Residue replacements in a minibinder against bacterial Endonuclease V

Target sequence, Endonuclease V: MILAFDAHYQDTGSRLVAAIFQDWTDAEASTLKTWTFGPAADYAPGQFYLRELPLITAALADFDLAELKAIVVDGYVYLNDQGRLGLGGHLYNELDGKIPVIGIAKSYFRDTNAEAVLRGESKKPLYVTSLGMPQAEAAAHLRSMAGPYRMPDILAAVDRGAKG

Starting binder sequence: QEKKLSPAEEEDIIINAIRRIFNELLKEILQSGGKNSSRLAYEVFEEKRELKREVREEFERLQ

Here is the predicted structure of the unmutated complex.
Amino acid sequence: MILAFDAHYQDTGSRLVAAIFQDWTDAEASTLKTWTFGPAADYAPGQFYLRELPLITAALADFDLAELKAIVVDGYVYLNDQGRLGLGGHLYNELDGKIPVIGIAKSYFRDTNAEAVLRGESKKPLYVTSLGMPQAEAAAHLRSMAGPYRMPDILAAVDRGAKG
Amino acid sequence: QEKKLSPAEEEDIIINAIRRIFNELLKEILQSGGKNSSRLAYEVFEEKRELKREVREEFERLQ
């Protein structure tokens, strides 16, 4: 199975949503699963990933990791070409490199060498980074995902679920 | 003959067990909604990483 996560943060609490799906071309997720967590604390500079990483890690307690083919996160796996990690890279390391992690970001971040993917009629690319899977393969998967718009239908559903 | 666990297989079993136990604890803390839940979750997360590091170092010394 494949998981795609997104989170939404409010002063009253945090919501994490996962789409669970079998194939990259599925028209919709088999399941959307939701976790509700307490309010996030302020984090030290340079540790911004600690807001979402513990939530995803906690949610993964509900899954048999041996059944996972890949995990998709909102944002970057790496933040430069010199090994600085984003959320996805930290997640990959927390999983001891056993599961491919794909980062799909809505905004450009310089010096990442992310692959830009155009979908539908949008002129605004999505930006792909990965670990445990070649980046070109991850980009091809994103390109193949169902839906006529910039965001694949499954990822749009996760974003809507997180926002409530 | 029955298969004996290699040091690498023993290490992997222990690392996987640590991950499962600490991730379940992390989930319970984060779902509690307490005022300090995020800070406590951070401490649990860091203790998991430190324990895994110590286990890996011990197995490296045994080789």

All structures and binding effects described here were predicted by computation, not measured in a laboratory.

The first design carried Phe45Met in the binder's second helix and was predicted to strengthen binding. Phenylalanine had rested against the target's Leu53, Thr57 and Glu94. Methionine kept Leu53 and Glu94 but reached Pro54 in place of Thr57, while the binder's Asn23 and Arg49 lost some packing. A flexible, nonpolar chain probably fitted this helical surface better than a rigid ring. The design became the incumbent, the best so far and the basis for further replacements.

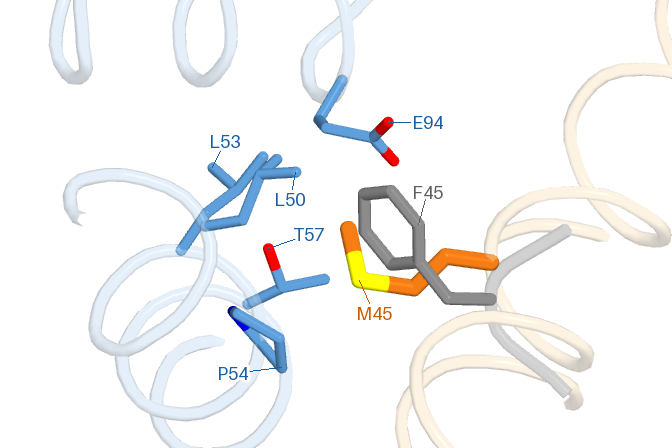
Phe45Met beside target Leu50, Leu53, Pro54, Thr57 and Glu94, with the old side chain gray, the new one orange and target residues blue. Here and below, any dashes link polar atoms that lie close in one sampled model; the text goes by what most predictions agree on, which may be fewer bonds.

Met45His had a large negative predicted effect. Histidine stayed against the target's Leu53 and formed a hydrogen bond with Glu94, but lost Pro54. The new bond apparently could not pay for putting a polar ring on a partly hydrophobic patch, and methionine was retained.

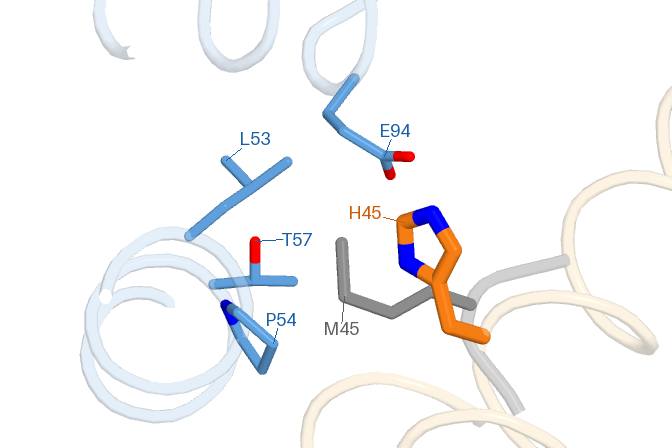
Met45His with target Leu53, Pro54, Thr57 and Glu94.

Leu30Arg, in the binder's first helix, was predicted to weaken binding greatly. Leucine had nestled among the target's Phe37, Pro54 and Leu55, where a strand lies beside a helix, and its backbone was hydrogen-bonded to that of Gly38. Arginine kept Phe37 and the backbone bond, and added a hydrogen bond to the Gly38 backbone, but left Pro54 and Leu55. The lost hydrophobic packing likely outweighed the polar gain. Leu30 stayed.

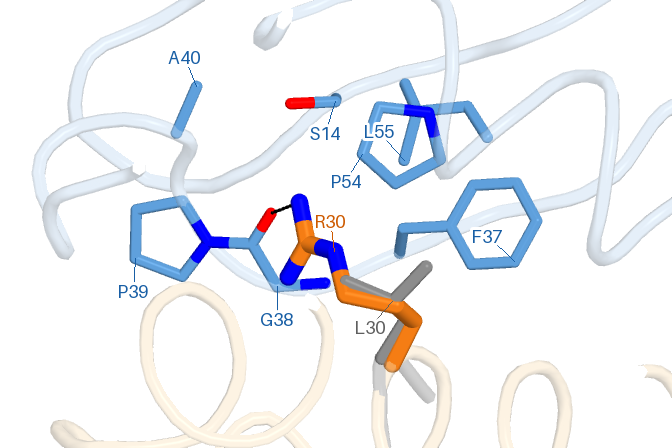
Leu30Arg among target Ser14, Phe37, Gly38, Pro39, Ala40, Pro54 and Leu55.

For Leu26Phe, one helical turn earlier, the predicted effect was strongly negative. Leucine had lain across the target's Pro54, Thr57 and Ala58, whereas phenylalanine met only the latter pair. The ring may have been too bulky for the space between the helices, and it was not adopted.

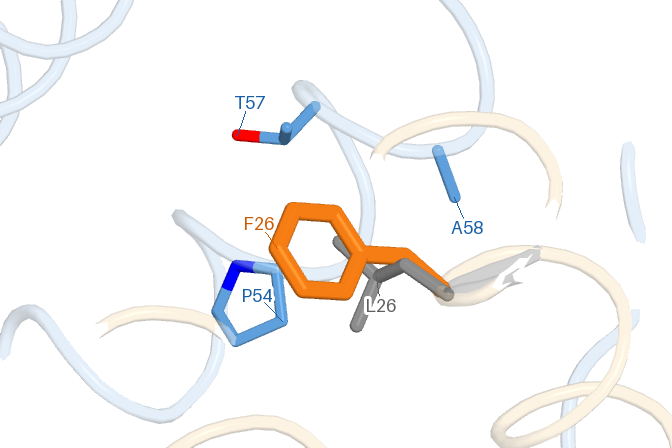
Leu26Phe facing target Pro54, Thr57 and Ala58.

Lys27Arg was predicted to weaken binding. Both side chains touched the target's Ala58 and formed a salt bridge with Asp62, and the binder's Glu24 was no longer close to that similarly charged aspartate. These contacts did not explain the decline. The incumbent kept lysine.

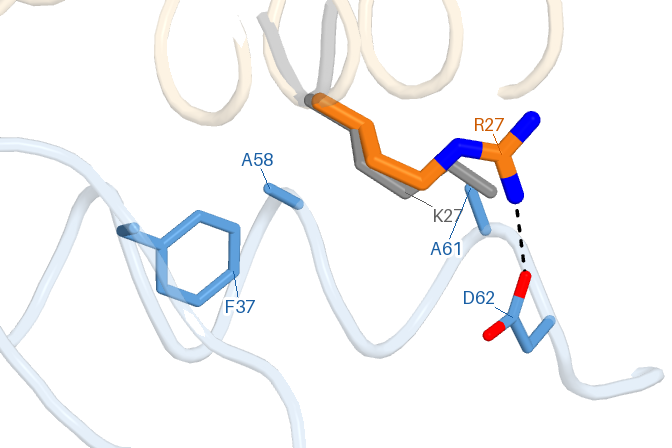
Lys27Arg near target Phe37, Ala58, Ala61 and Asp62.

With Tyr42Leu, in the second helix, the predicted effect was positive. Tyrosine had only grazed the target's Leu50, while leucine settled against Tyr43 in a target loop. The binder's Ser38 lost its hydrogen bond to the backbone of target Ala41, but the compact hydrophobic side chain seemed to fit well enough to offset this. The design became the incumbent, with Met45 and Leu42.

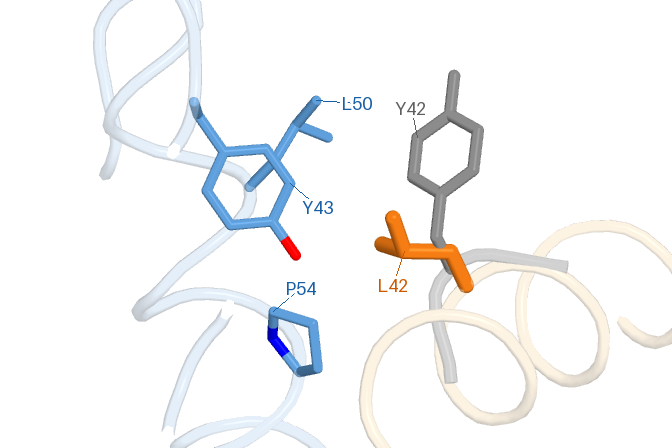
Tyr42Leu with target Tyr43, Leu50 and Pro54.

Met45Phe restored the starting residue in this new setting and was predicted to weaken binding substantially. Methionine by now spanned the target's Leu53, Pro54, Thr57 and Glu94, and phenylalanine again missed Pro54. Contacts regained by the binder's Asn23 and Ser38 did not compensate. This supported the inference that the site suited a flexible chain, and Met45 remained.

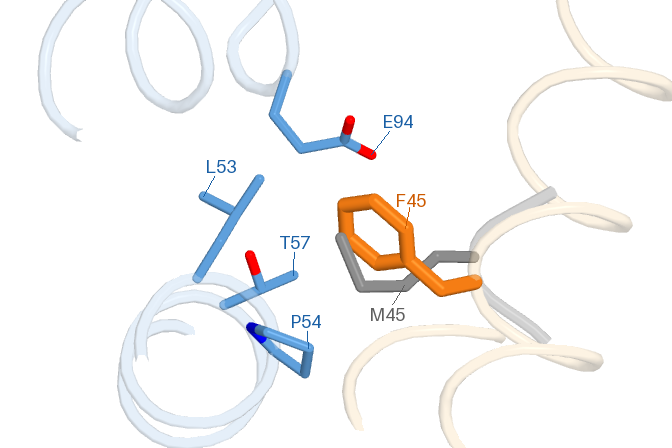
Met45Phe against target Leu53, Pro54, Thr57 and Glu94.

Pro7Leu left predicted binding essentially unchanged. At this position early in the first helix, neither residue made a lasting contact with the target, so the added hydrophobic surface had no partner. The incumbent stood.

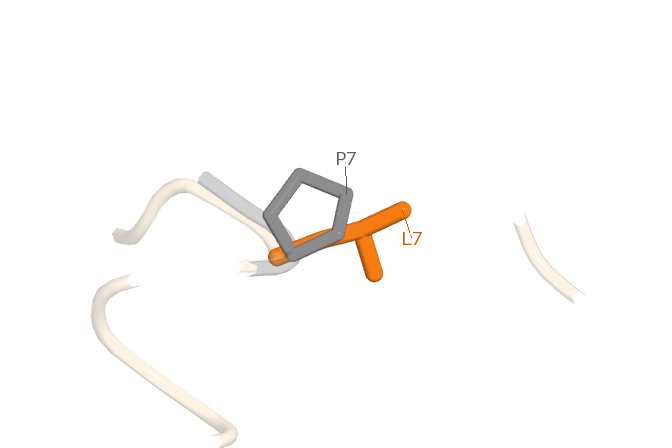
Pro7Leu, with no target residue near enough to draw.

The predicted effect of Leu26Val was neutral. The shorter valine kept the target's Ala58 but gave up Pro54 and Thr57, which the binder's Leu42 and Asn23, respectively, picked up. Binder Lys52 also gained packing against target Asp96, while binder Ser38 lost a hydrogen bond to the target's Pro39 backbone. Neighbors seemed able to cover for a smaller residue, suggesting that phenylalanine had suffered from its bulk more than from missing Pro54. Leucine was kept.

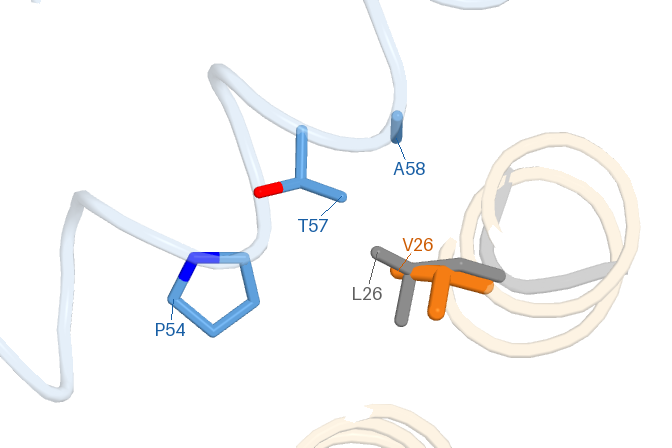
Leu26Val beside target Pro54, Thr57 and Ala58.

Glu2Leu made no appreciable difference to predicted binding and was not carried forward. This position in the binder's N-terminal loop had no persistent target contact with either side chain. The hydrogen bond from binder Ser38 to the target's Pro39 backbone disappeared, apparently at little cost.

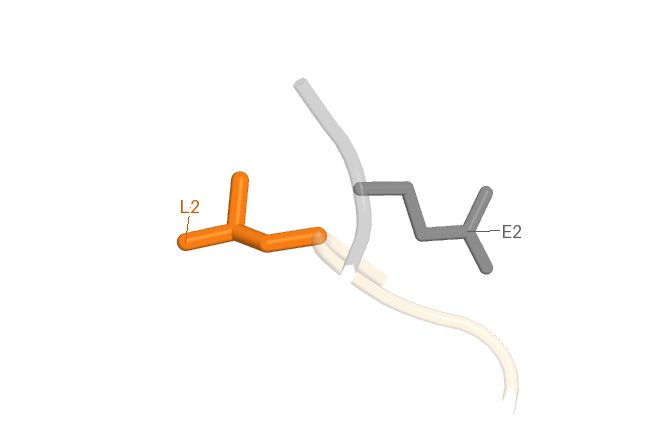
Glu2Leu, with no target residue within drawing range.

Ala41Tyr, in the binder's second helix, had a strongly negative predicted effect. Alanine had just brushed the target's Pro54. With tyrosine, the binder could not be placed reliably on the target, so there were no trustworthy new contacts to compare. A large ring probably had no room where a methyl group had fitted, and alanine stayed.

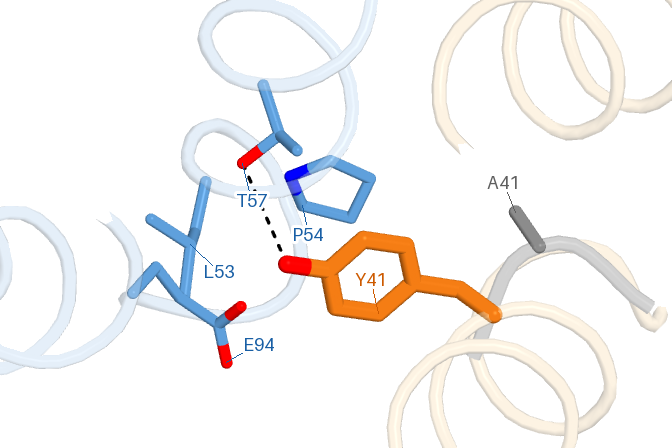
Ala41Tyr near target Leu53, Pro54, Thr57 and Glu94.

Predicted binding was about the same after Ile18Val. Neither side chain at this first-helix position consistently engaged the target, so removing a methyl group had little apparent consequence. The incumbent was unchanged.

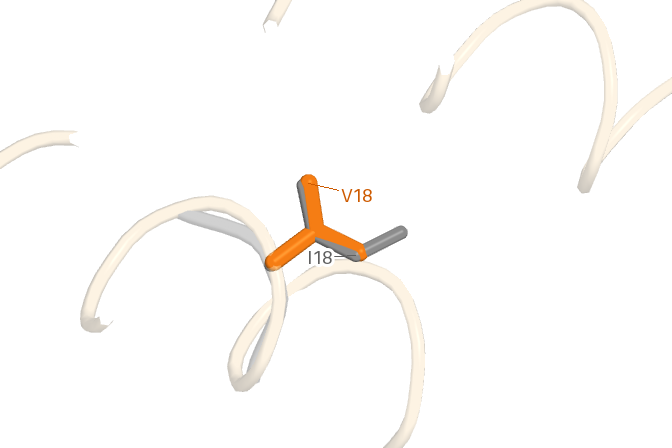
Ile18Val, with no target residue close enough to show.

Met45Asn was predicted to weaken binding sharply. Asparagine lost the target's Leu53 and only skimmed Pro54, Thr57 and Glu94, all of which methionine had covered. It was probably too short and too polar. Together with histidine and phenylalanine, it pointed to a need for length, flexibility and nonpolar character at once. Methionine was retained.

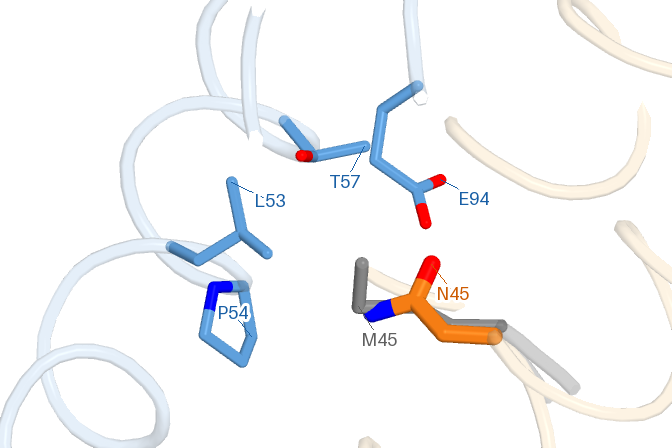
Met45Asn facing target Leu53, Pro54, Thr57 and Glu94.

Glu24Ile, in the first helix, had a neutral predicted effect. It removed a negative charge from the vicinity of the target's Asp62 and offered only a glancing contact with Ala61. Any repulsion from the glutamate thus seemed minor, and the replacement was not kept.

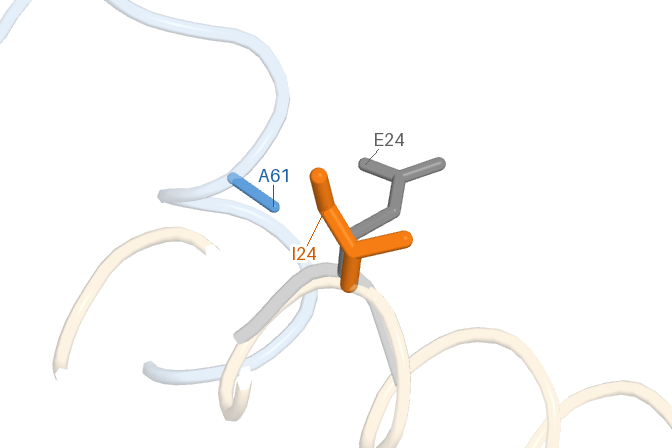
Glu24Ile beside target Ala61.

The predicted effect of Leu30Thr was large and negative. Threonine preserved contact with the target's Phe37 and Leu55 and the backbone bond to Gly38, but did not reach Pro54. The binder's Met45 also lost target Thr57, although its Ser38 regained the bond to the target's Ala41 backbone. Like arginine, threonine brought polarity and left Pro54 uncovered, suggesting that this pocket needed a full-sized hydrophobic residue. Leu30 remained.

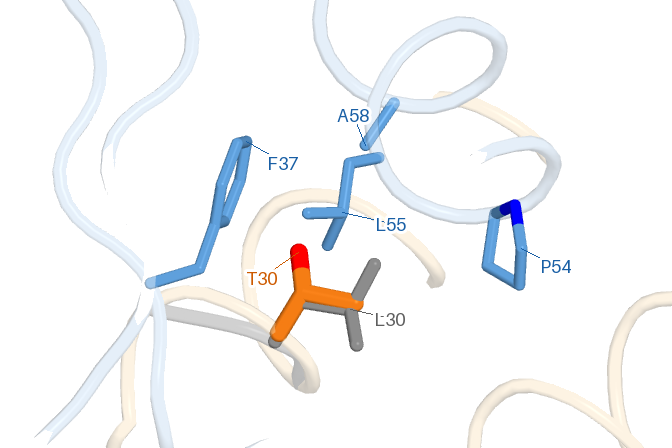
Leu30Thr among target Phe37, Pro54, Leu55 and Ala58.

Arg19Thr, in the first helix, was predicted to strengthen binding. Arginine had leaned on the target's Leu65 and formed a salt bridge with Asp96, but also lay near the positively charged Lys98. Threonine kept only a light touch on Leu65. Relief of that repulsion may have outweighed the lost bridge, especially as the binder's Lys52 and Arg56 could still pair with Asp96. The design became the incumbent, adding Thr19 to Leu42 and Met45.

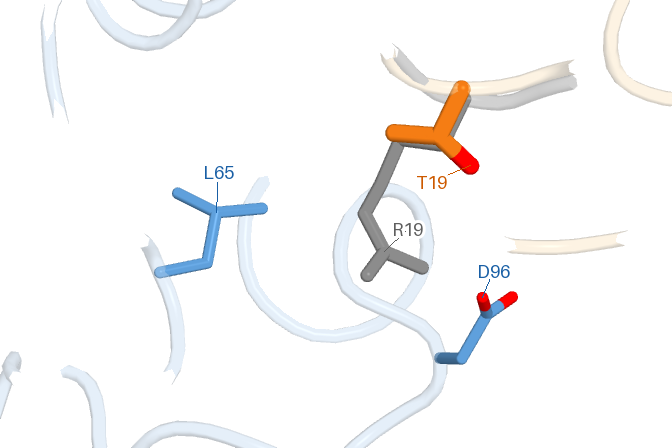
Arg19Thr with target Leu65 and Asp96.

Leu26Val, made this time alongside Thr19, again left predicted binding about level. Valine touched only the target's Ala58, while the binder's Asn23 took up Thr57 and its Leu42 took up Pro54. The same apparent compensation brought no net advantage, and the incumbent kept leucine.

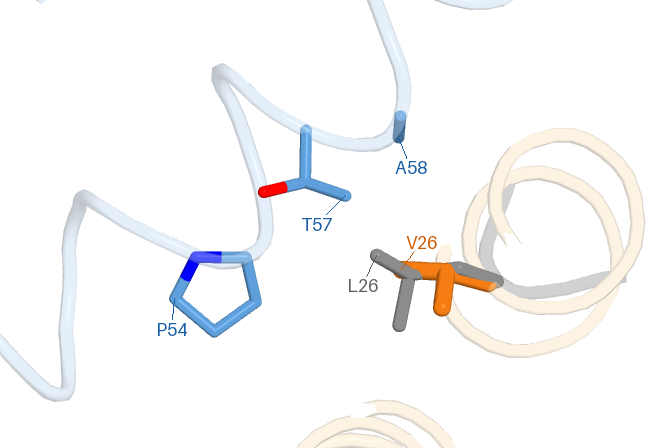
Leu26Val in the Thr19 binder, with target Pro54, Thr57 and Ala58.

The best design overall was Arg19Thr/Tyr42Leu/Phe45Met. It was predicted to bind far more strongly than the starting binder, and its interface was modelled with confidence.

Final binder sequence: QEKKLSPAEEEDIIINAITRIFNELLKEILQSGGKNSSRLALEVMEEKRELKREVREEFERLQ

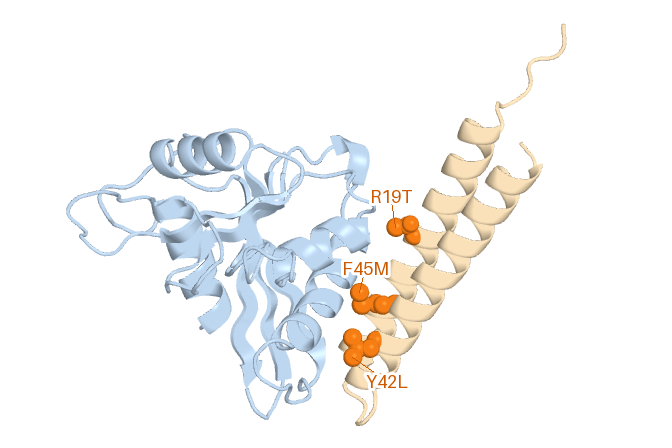
The whole final complex, with the target pale blue, the binder pale orange and side chains that differ from the start as orange spheres.

The predictions favored a hydrophobic center built around the target's Pro54. Binder position 30 needed a residue like leucine to fill the space among target Phe37, Pro54 and Leu55, with its backbone bonded to Gly38. Position 45 did best with flexible methionine across target Leu53, Pro54, Thr57 and Glu94. Position 42 favored leucine over tyrosine beside target Tyr43 and Leu50, position 26 accepted leucine or valine against target Ala58, and position 41 did better with small alanine.

Around this center, the favored design met the target's acidic residues with positive charges: binder Lys27, preferred to arginine, paired with Asp62, binder Lys48 and Arg49 with Glu94, and binder Lys52 and Arg56 with Asp96. Of these binder positions, only 27 was varied. Near the target's Lys98, position 19 favored small, neutral threonine over arginine. The predictions argued against aromatic rings at binder positions 26, 41 and 45, and against polar or charged residues at 30 and 45, even when they added a hydrogen bond.